The target is the bacterial putative regulatory protein OB1501.

Target sequence: MNLSLINIGFGNVVSANRIISIVSPESAPIKRIITVARDNNKLVDATYGRRTRAVIITDSDHVVLSAVQPETVGQRVISNDEISDE

Starting nanobody, numbered sequentially along the chain: EVQLVESGGRLVRTGGSLRLSCAASGDISNIYDMGWFRQAPGKEREVVAEINISDGDTWHADFVKGRFTISRDNAKNTVYLQMNSLKPEDTAVYYCAALLKGSDPENYDHWGQGTQVTVSS

The two are predicted to dock like this:
């Protein structure tokens, strides 16, 4: 799989192949993950000051916050993998 | 198609309160979020508040935090903006907007016609 970047809103990108999970921020356990990442200087806030819609957990334990819907982020990962050999 | 109709904008005095309403109709099952935006004369349009239709999660811009509250009534397919402690700088046309499932947050998909809020000193 080639390294590729996907758009996570407002001109921000993330490495598609470093994403472990894409979750929504509604539950208390996910909100705690965000707090822990912030406390450990591993939080990347890419929301551009808008409502957090997706919480992206990476293989380096960085947590990336995006205002893009979780399903949309997932679709971009899938689409990027399907066309990565172009 | 989605239709959004705002109401409730009017002239109020500084320190006053006002409640805006936005009724959504049409093909509303595809709406992910709704939001309130505003545009003052000579300024760029700015997001005021957002709400997720499914779980009710809300967000408010810092410049209105503690003064404005977005809420919803799912039975009426209506979103509200309660505006308290109004200031002259809150004078703007307020727009209701809908973000559809799958759309990017940079560009809300459907917009109302706007409702004028004027706050006099």
């Amino acid at each position: 799989m080639n390294l590729s970047l996907i758009n996570i809103g407002f001109g921000n990108v993330v490495s598609a192949n470093r994403i472990i999970s894409i979750v929504s921020p509604e539950s208390a356990p996910i909100k705690r993950i965000i707090t822990v990442a912030r406390d450990n200087n591993k939080l990347v806030d890419a929301t551009y000051g808008r409502r957090t819609r997706a919480v992206i957990i990476t293989d380096s334990d960085h947590v990336v916050l995006s205002a893009v819907q979780p399903e949309t982020v997932g679709q971009r990962v899938i689409s990027n993998d399907e066309i990565s050999d172009e | 198609e989605v239709q959004l109709v705002e109401s409730g904008g009017r002239l109020v005095r500084t320190g006053g309160s006002l409640r805006l309403s936005c009724a959504a109709s049409g093909d509303i099952s595809n709406i992910y979020d709704m939001g309130w935006f505003r545009q003052a004369p000579g300024k760029e349009r700015e997001v005021v508040a957002e709400i997720n239709i499914s779980d009710g999660d809300t967000w408010h811009a810092d410049f209105v935090k503690g003064r404005f509250t977005i809420s919803r009534d799912n039975a009426k397919n209506t979103v509200y903006l309660q505006m308290n402690s109004l200031k002259p700088e809150d004078t703007a046309v307020y727009y209701c907007a809908a973000l559809l499932k799958g759309s990017d947050p940079e560009n809300y998909d459907h917009w109302g016609q706007g409702t004028q809020v004027t706050v006099s000193s």

All structures and changes in binding described here are computed predictions, not experimental observations.

The first mutant places leucine at Asn52 in CDR2 of the nanobody and is predicted to destabilize the complex greatly. In the starting design, which serves as the parent until a mutant improves on it, Asn52 only grazes target Arg51. With leucine, no reliable binding pose emerges. The loss of so slight a contact does not explain the result, although a branched, nonpolar side chain may sit poorly beside the arginine.

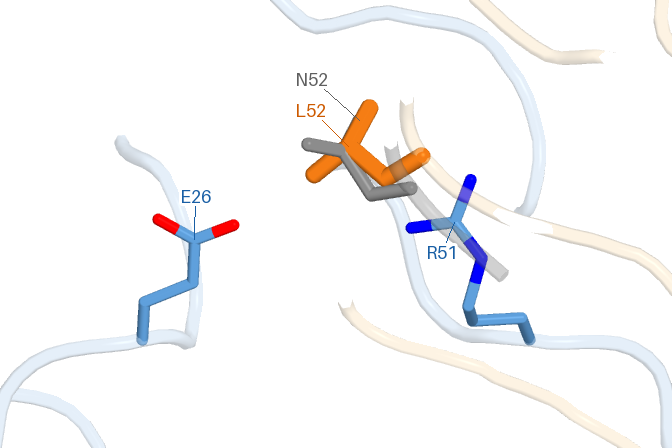
Leucine in place of Asn52 near target Glu26 and Arg51, with the old side chain gray, the new one orange and target residues blue. Here and below, any dashes link polar atoms that lie close in one sampled model; the text goes by what most predictions agree on, which may be fewer bonds.

Combining leucine in place of Asn52 with serine in place of Asp104 in CDR3 is computed to be highly unfavorable. Serine cannot reproduce the salt bridge from Asp104 to target Arg76, and the nanobody again cannot be placed with confidence. Because Leu52 has that effect alone, the contribution of serine is unknown.

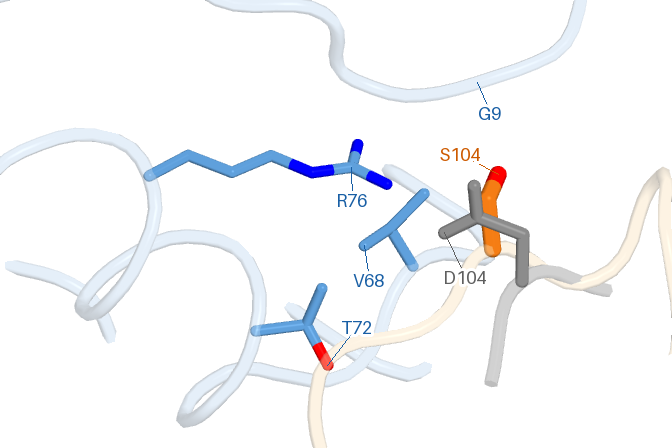
Serine in place of Asp104, with target Gly9, Val68, Thr72 and Arg76.

Leucine in place of Ser103 in CDR3 is predicted to be harmful. Either residue forms a backbone hydrogen bond to target Gln69, so the contacts do not account for the difference. The larger, nonpolar side chain finds no new packing partner on the target.

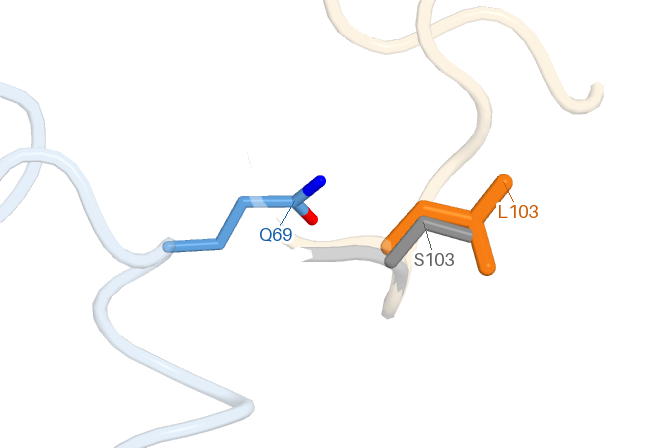
Leucine in place of Ser103, beside target Gln69.

A mutant with serine in place of Asp57 in CDR2 and glutamate in place of Leu100 in CDR3 is predicted to destabilize the complex. Asp57 forms a salt bridge with target Arg51, which serine scarcely reaches, and nanobody Glu50 loses its hydrogen bond to the backbone of that arginine. Position 100 keeps its backbone hydrogen bond to target Gln69. The lost charge pair is a plausible cause, but the two substitutions are not separated.

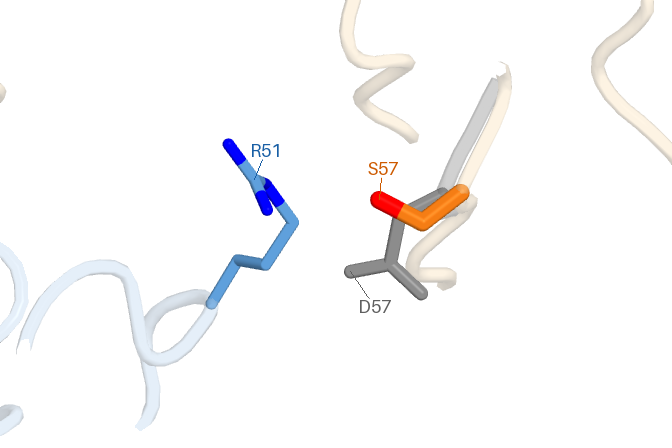
Serine in place of Asp57, with target Arg51.

In CDR1, methionine in place of Tyr32 together with glutamate in place of Asp33 is predicted to be very harmful. In the parent, Tyr32 rests against target Arg53 and Gln69, while Asp33 forms salt bridges with target Arg51 and Arg53. The mutant has no dependable pose. Since the negative charge is retained, the cause may be the missing ring, the longer acidic side chain or both.

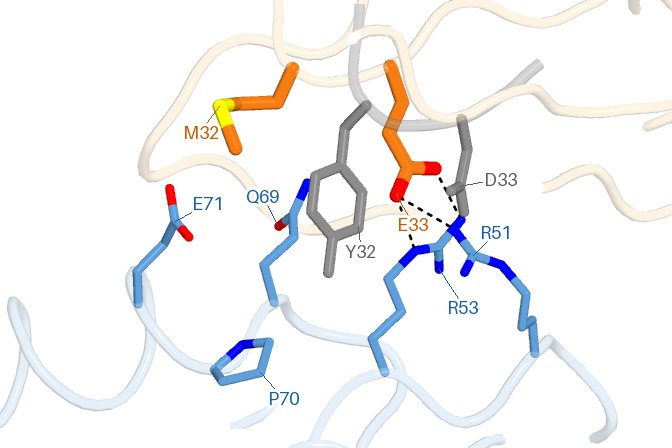
Methionine in place of Tyr32 and glutamate in place of Asp33, near target Arg51, Arg53 and Gln69.

Histidine in place of Tyr32 is computed to be strongly unfavorable. The smaller ring still lies against target Gln69 but no longer against target Arg53. Hydrogen bonds also disappear from nanobody Tyr108 to target Arg53 and from nanobody Glu50 to the target Arg51 backbone. This suggests that tyrosine helps hold the arginine where its other partners can reach it.

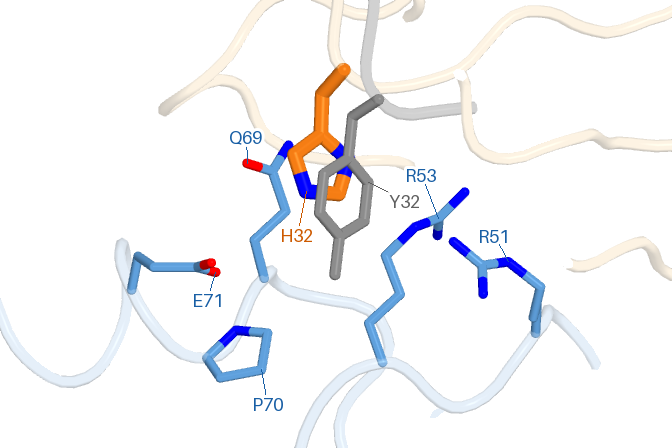
Histidine in place of Tyr32, with target Arg51, Arg53, Gln69, Pro70 and Glu71.

Glycine in place of Pro105 in CDR3 is predicted to be harmless but no improvement, so the parent is kept. Glycine retains the backbone hydrogen bond to target Arg50 and gives up the packing against target Phe10, Ala67 and Val68. New contacts may compensate: nanobody Leu99 meets target Arg53, and the backbone of nanobody Ser103 forms a hydrogen bond to target Thr72.

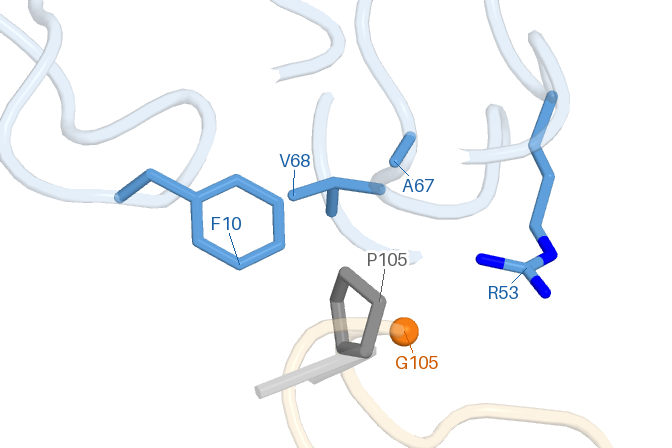
Glycine in place of Pro105, with target Phe10, Arg53, Ala67 and Val68.

With asparagine in place of Gly102 in CDR3, the complex is predicted to be destabilized. The backbone hydrogen bond to target Gln69 persists, and the new side chain adds a hydrogen bond to target Thr72. The contacts therefore do not explain the loss. The loop may depend on a backbone conformation that glycine adopts more easily.

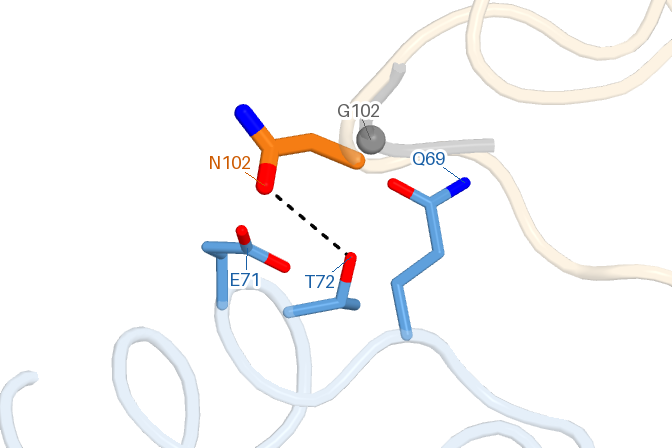
Asparagine in place of Gly102, near target Gln69, Glu71 and Thr72.

Glutamine in place of Glu50 and aspartate in place of Trp59, both in CDR2, are together computed to be unfavorable. Gln50 still touches target Arg50 and Arg51 and forms hydrogen bonds to the Arg51 backbone and target Arg53, but the neutral amide loses the salt bridges to Arg50 and Arg53. Trp59 covers target Gly49, Arg50 and Arg51, whereas aspartate reaches only Arg51. New contacts from nanobody Asn52, Leu99 and Glu106 apparently do not offset these losses, and neither substitution can be singled out.

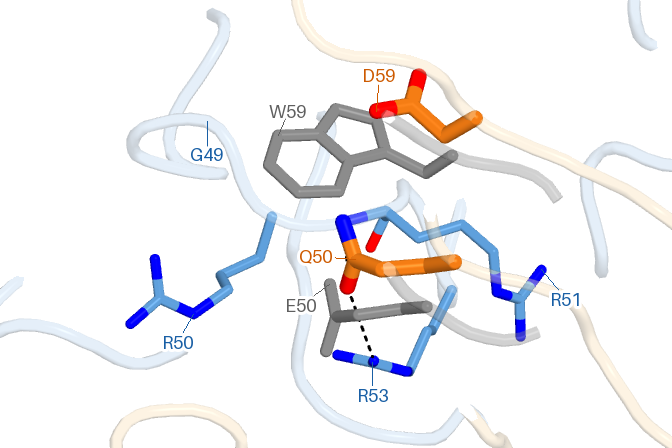
Glutamine in place of Glu50 and aspartate in place of Trp59, with target Gly49, Arg50, Arg51 and Arg53.

Glutamine in place of Asp57 is predicted to be harmful. The salt bridge to target Arg51 gives way to packing against target Glu26, and nanobody Glu50 and Tyr108 lose their respective hydrogen bonds to the target's Arg51 backbone and Arg53. Like the earlier serine-containing mutant, this result is consistent with a preference for negative charge at position 57.

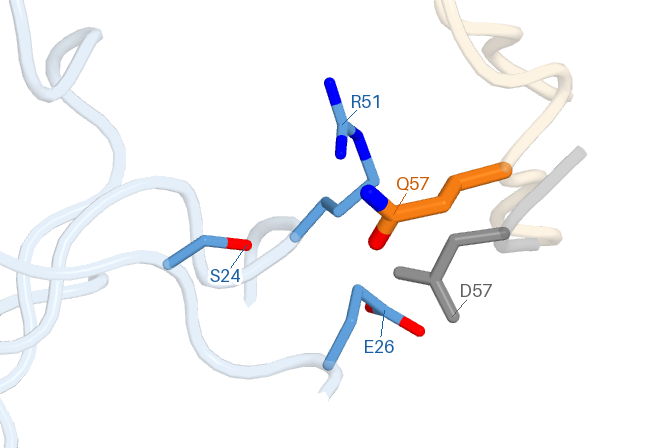
Glutamine in place of Asp57, with target Ser24, Glu26 and Arg51.

The mutant carrying glutamine in place of Glu106 in CDR3 is predicted to destabilize the complex. Glutamine stays against target Phe10 but loses the hydrogen bond to its backbone, perhaps because an amide is a weaker acceptor than a carboxylate. The same hydrogen bonds from nanobody Glu50 and Tyr108 are lost as in the preceding mutant.

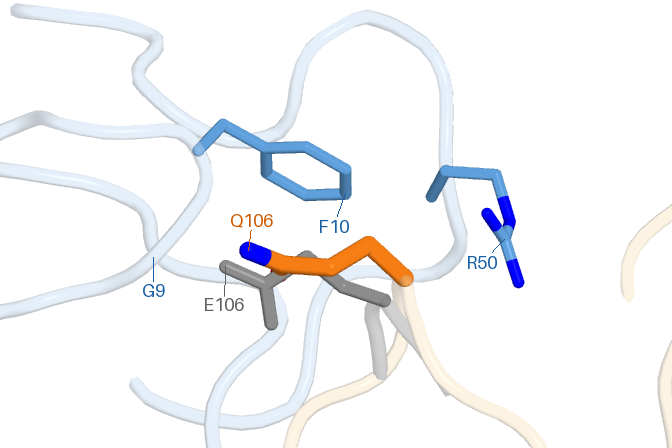
Glutamine in place of Glu106, near target Gly9, Phe10 and Arg50.

Leucine in place of Glu50 is computed to be severely unfavorable. The parent glutamate pairs with target Arg50 and Arg53 and accepts a hydrogen bond from the target Arg51 backbone. Leucine can do neither, and no credible pose results. A nonpolar side chain here probably leaves a cluster of positive charges without a central partner.

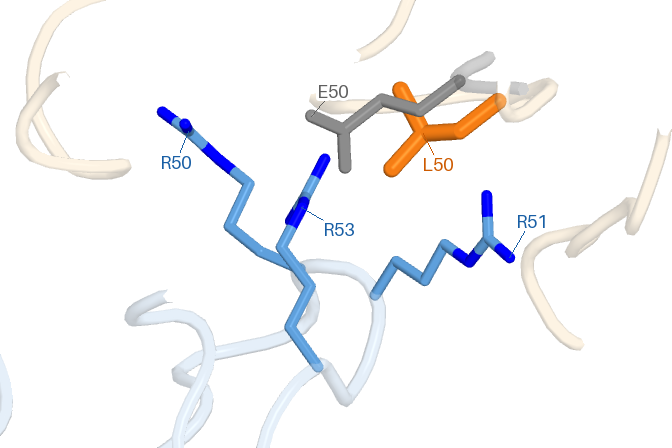
Leucine in place of Glu50, with target Arg50, Arg51 and Arg53.

Proline in place of Asp104 is predicted to stabilize the complex, and this mutant becomes the parent. The salt bridge to target Arg76 is lost, and proline makes no persistent contact with the target, so direct contacts do not explain the gain. By restricting its own backbone, proline may favor the bound shape of CDR3.

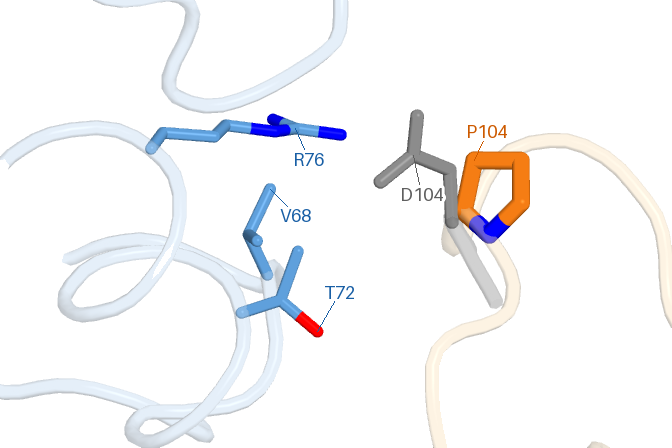
Proline in place of Asp104, with target Val68, Thr72 and Arg76.

On the Pro104 parent, asparagine in place of Asp33 is predicted to be very harmful. Asparagine cannot form the salt bridges to target Arg51 and Arg53, and the position of the nanobody becomes uncertain. Because the two side chains are nearly identical in size, the charge appears to be what matters.

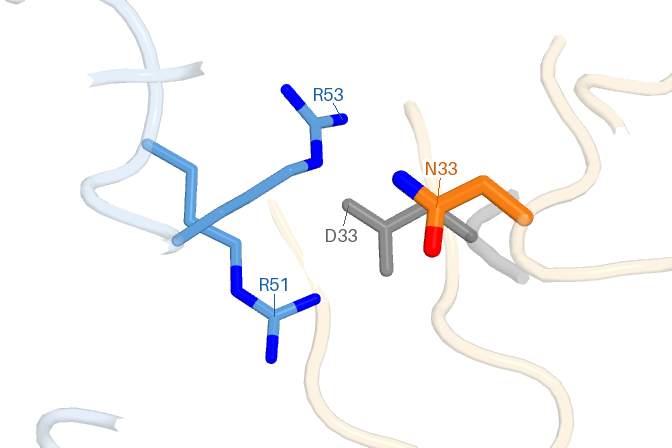
Asparagine in place of Asp33, beside target Arg51 and Arg53.

Leucine in place of Asp33 is predicted to destabilize the complex greatly. It offers target Arg51 and Arg53 neither charge nor side-chain hydrogen bonds, and no reliable pose is obtained. Every mutant lacking Asp33 behaves this way, which supports a central role for the aspartate.

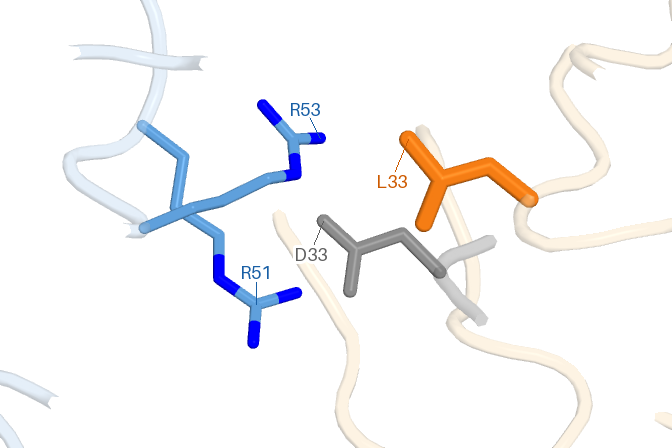
Leucine in place of Asp33, beside target Arg51 and Arg53.

In CDR2, histidine in place of Asn52 with glutamate in place of Asp55 is computed to be favorable, and both join Pro104 in the parent. Histidine lies against target Arg51, which asparagine only brushed. Its flat, polar ring may suit the arginine in a way that leucine does not. Glu55 keeps the contact with target Glu26 without the close approach of negative charges seen with aspartate, possibly because the longer chain lets the carboxylate turn away. Either substitution, or both, could be responsible.

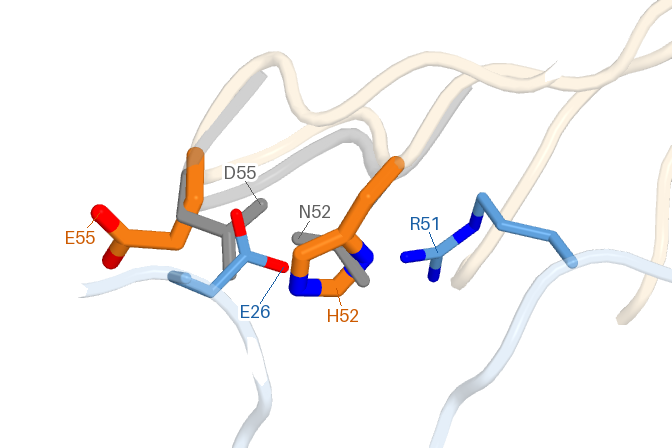
Histidine in place of Asn52 and glutamate in place of Asp55, with target Glu26 and Arg51.

Relative to this parent, isoleucine in place of Pro105 is predicted to be highly harmful. The residue loses its packing against target Phe10, Ala67 and Val68 and its backbone hydrogen bond to target Arg50, keeping no stable contact. CDR3 appears to shift: the backbone of nanobody Ser103 exchanges target Gln69 for Thr72, and that of nanobody Pro104 bonds to target Arg76. The branched side chain may not fit where proline sits.

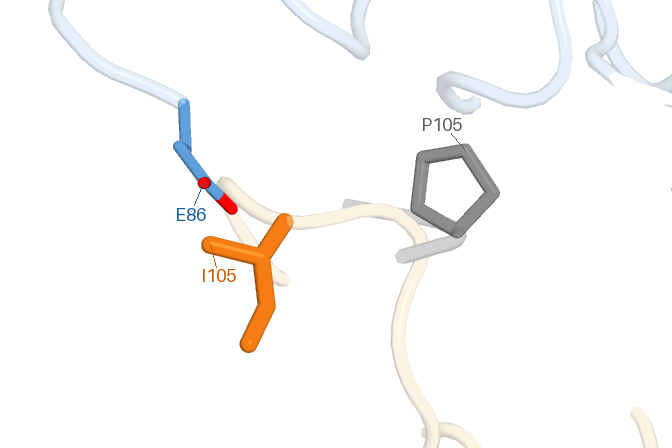
Isoleucine in place of Pro105, with the parent laid onto the new pose and target Glu86 shown.

Glutamine in place of Gly102 is computed to be strongly unfavorable. Position 102 loses its backbone hydrogen bond to target Gln69 and only skims target Thr72. The backbone of nanobody Lys101 now bonds to Gln69 and nanobody Tyr108 meets target Arg50, apparently without making up the loss. Together with the asparagine mutant, this suggests that the loop accommodates a side chain here poorly.

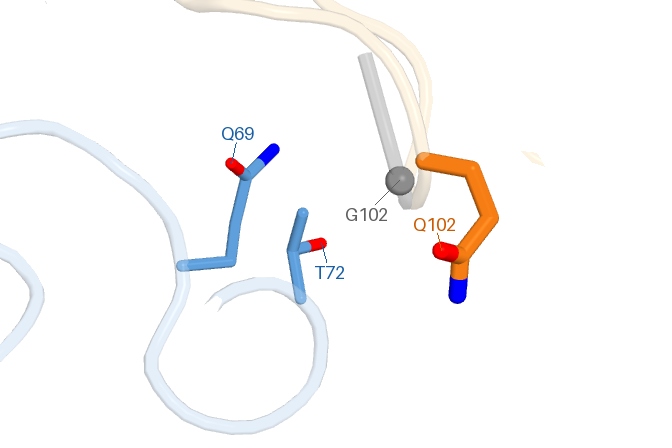
Glutamine in place of Gly102, near target Gln69 and Thr72.

Tryptophan in place of Pro105 is predicted to destabilize the complex. Like isoleucine, it keeps none of proline's target contacts, and the backbone hydrogen bonds of nanobody Ser103 and Pro104 rearrange in the same way. Bulky residues seem to displace this part of the loop, whereas glycine, tested on the original parent, keeps the bond to target Arg50. Size is not the whole explanation, since the predicted penalty is smaller for tryptophan than for isoleucine.

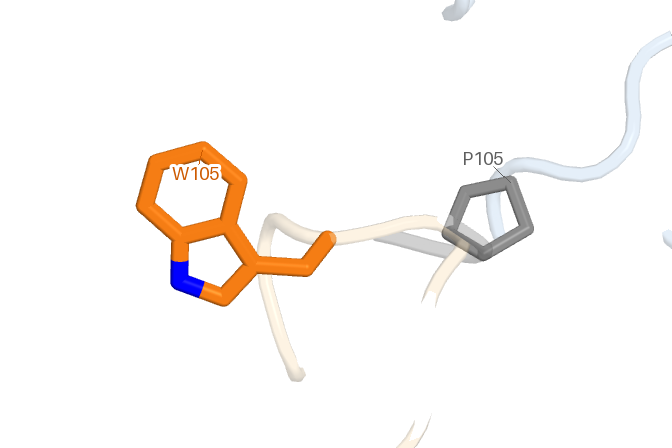
Tryptophan in place of Pro105, with the parent laid onto the new pose.

The best design carries histidine in place of Asn52, glutamate in place of Asp55 and proline in place of Asp104. It is predicted to form a more stable complex than the starting nanobody, and its interface is modelled with moderate confidence.

Final sequence: EVQLVESGGRLVRTGGSLRLSCAASGDISNIYDMGWFRQAPGKEREVVAEIHISEGDTWHADFVKGRFTISRDNAKNTVYLQMNSLKPEDTAVYYCAALLKGSPPENYDHWGQGTQVTVSS

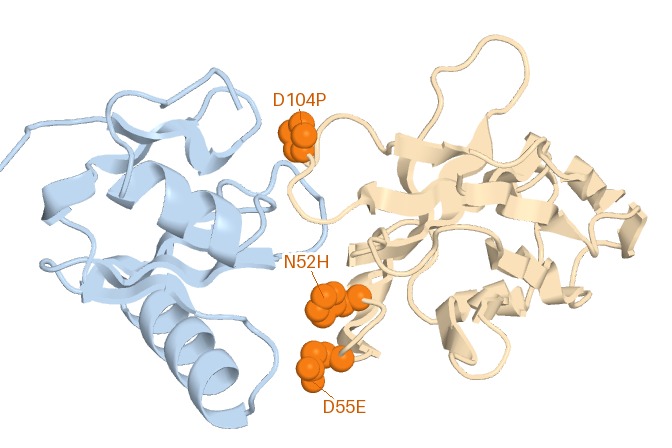
The final complex, with the target pale blue, the nanobody pale orange and the side chains that differ from the start as orange spheres.

The predictions favor a binder that meets target Arg50, Arg51 and Arg53 with acidic side chains flanked by aromatic ones. Nanobody Asp33, Glu50 and Asp57 supply the charges, and in the final design Asp57 also pairs with target Lys31, despite lying near target Glu26. Around the arginines, nanobody Tyr32, Val47, Trp59 and Leu99 provide packing, and Tyr108 provides a hydrogen bond. Nanobody His52 and Glu55 are favored as a pair, facing target Arg51 and Glu26 respectively.

In CDR3, the predictions appear to favor loop shape over added contacts. The backbone at positions 100, 102 and 103 engages target Gln69, with glycine preferred at 102 and serine over leucine at 103. Proline is favored at 104, while Pro105 and the acidic Glu106 meet target Phe10. The substitutions to avoid are those that neutralize nanobody positions 33, 50, 57 or 106, put histidine at 32 or leucine at 52, or add bulk at 102, 103 or 105.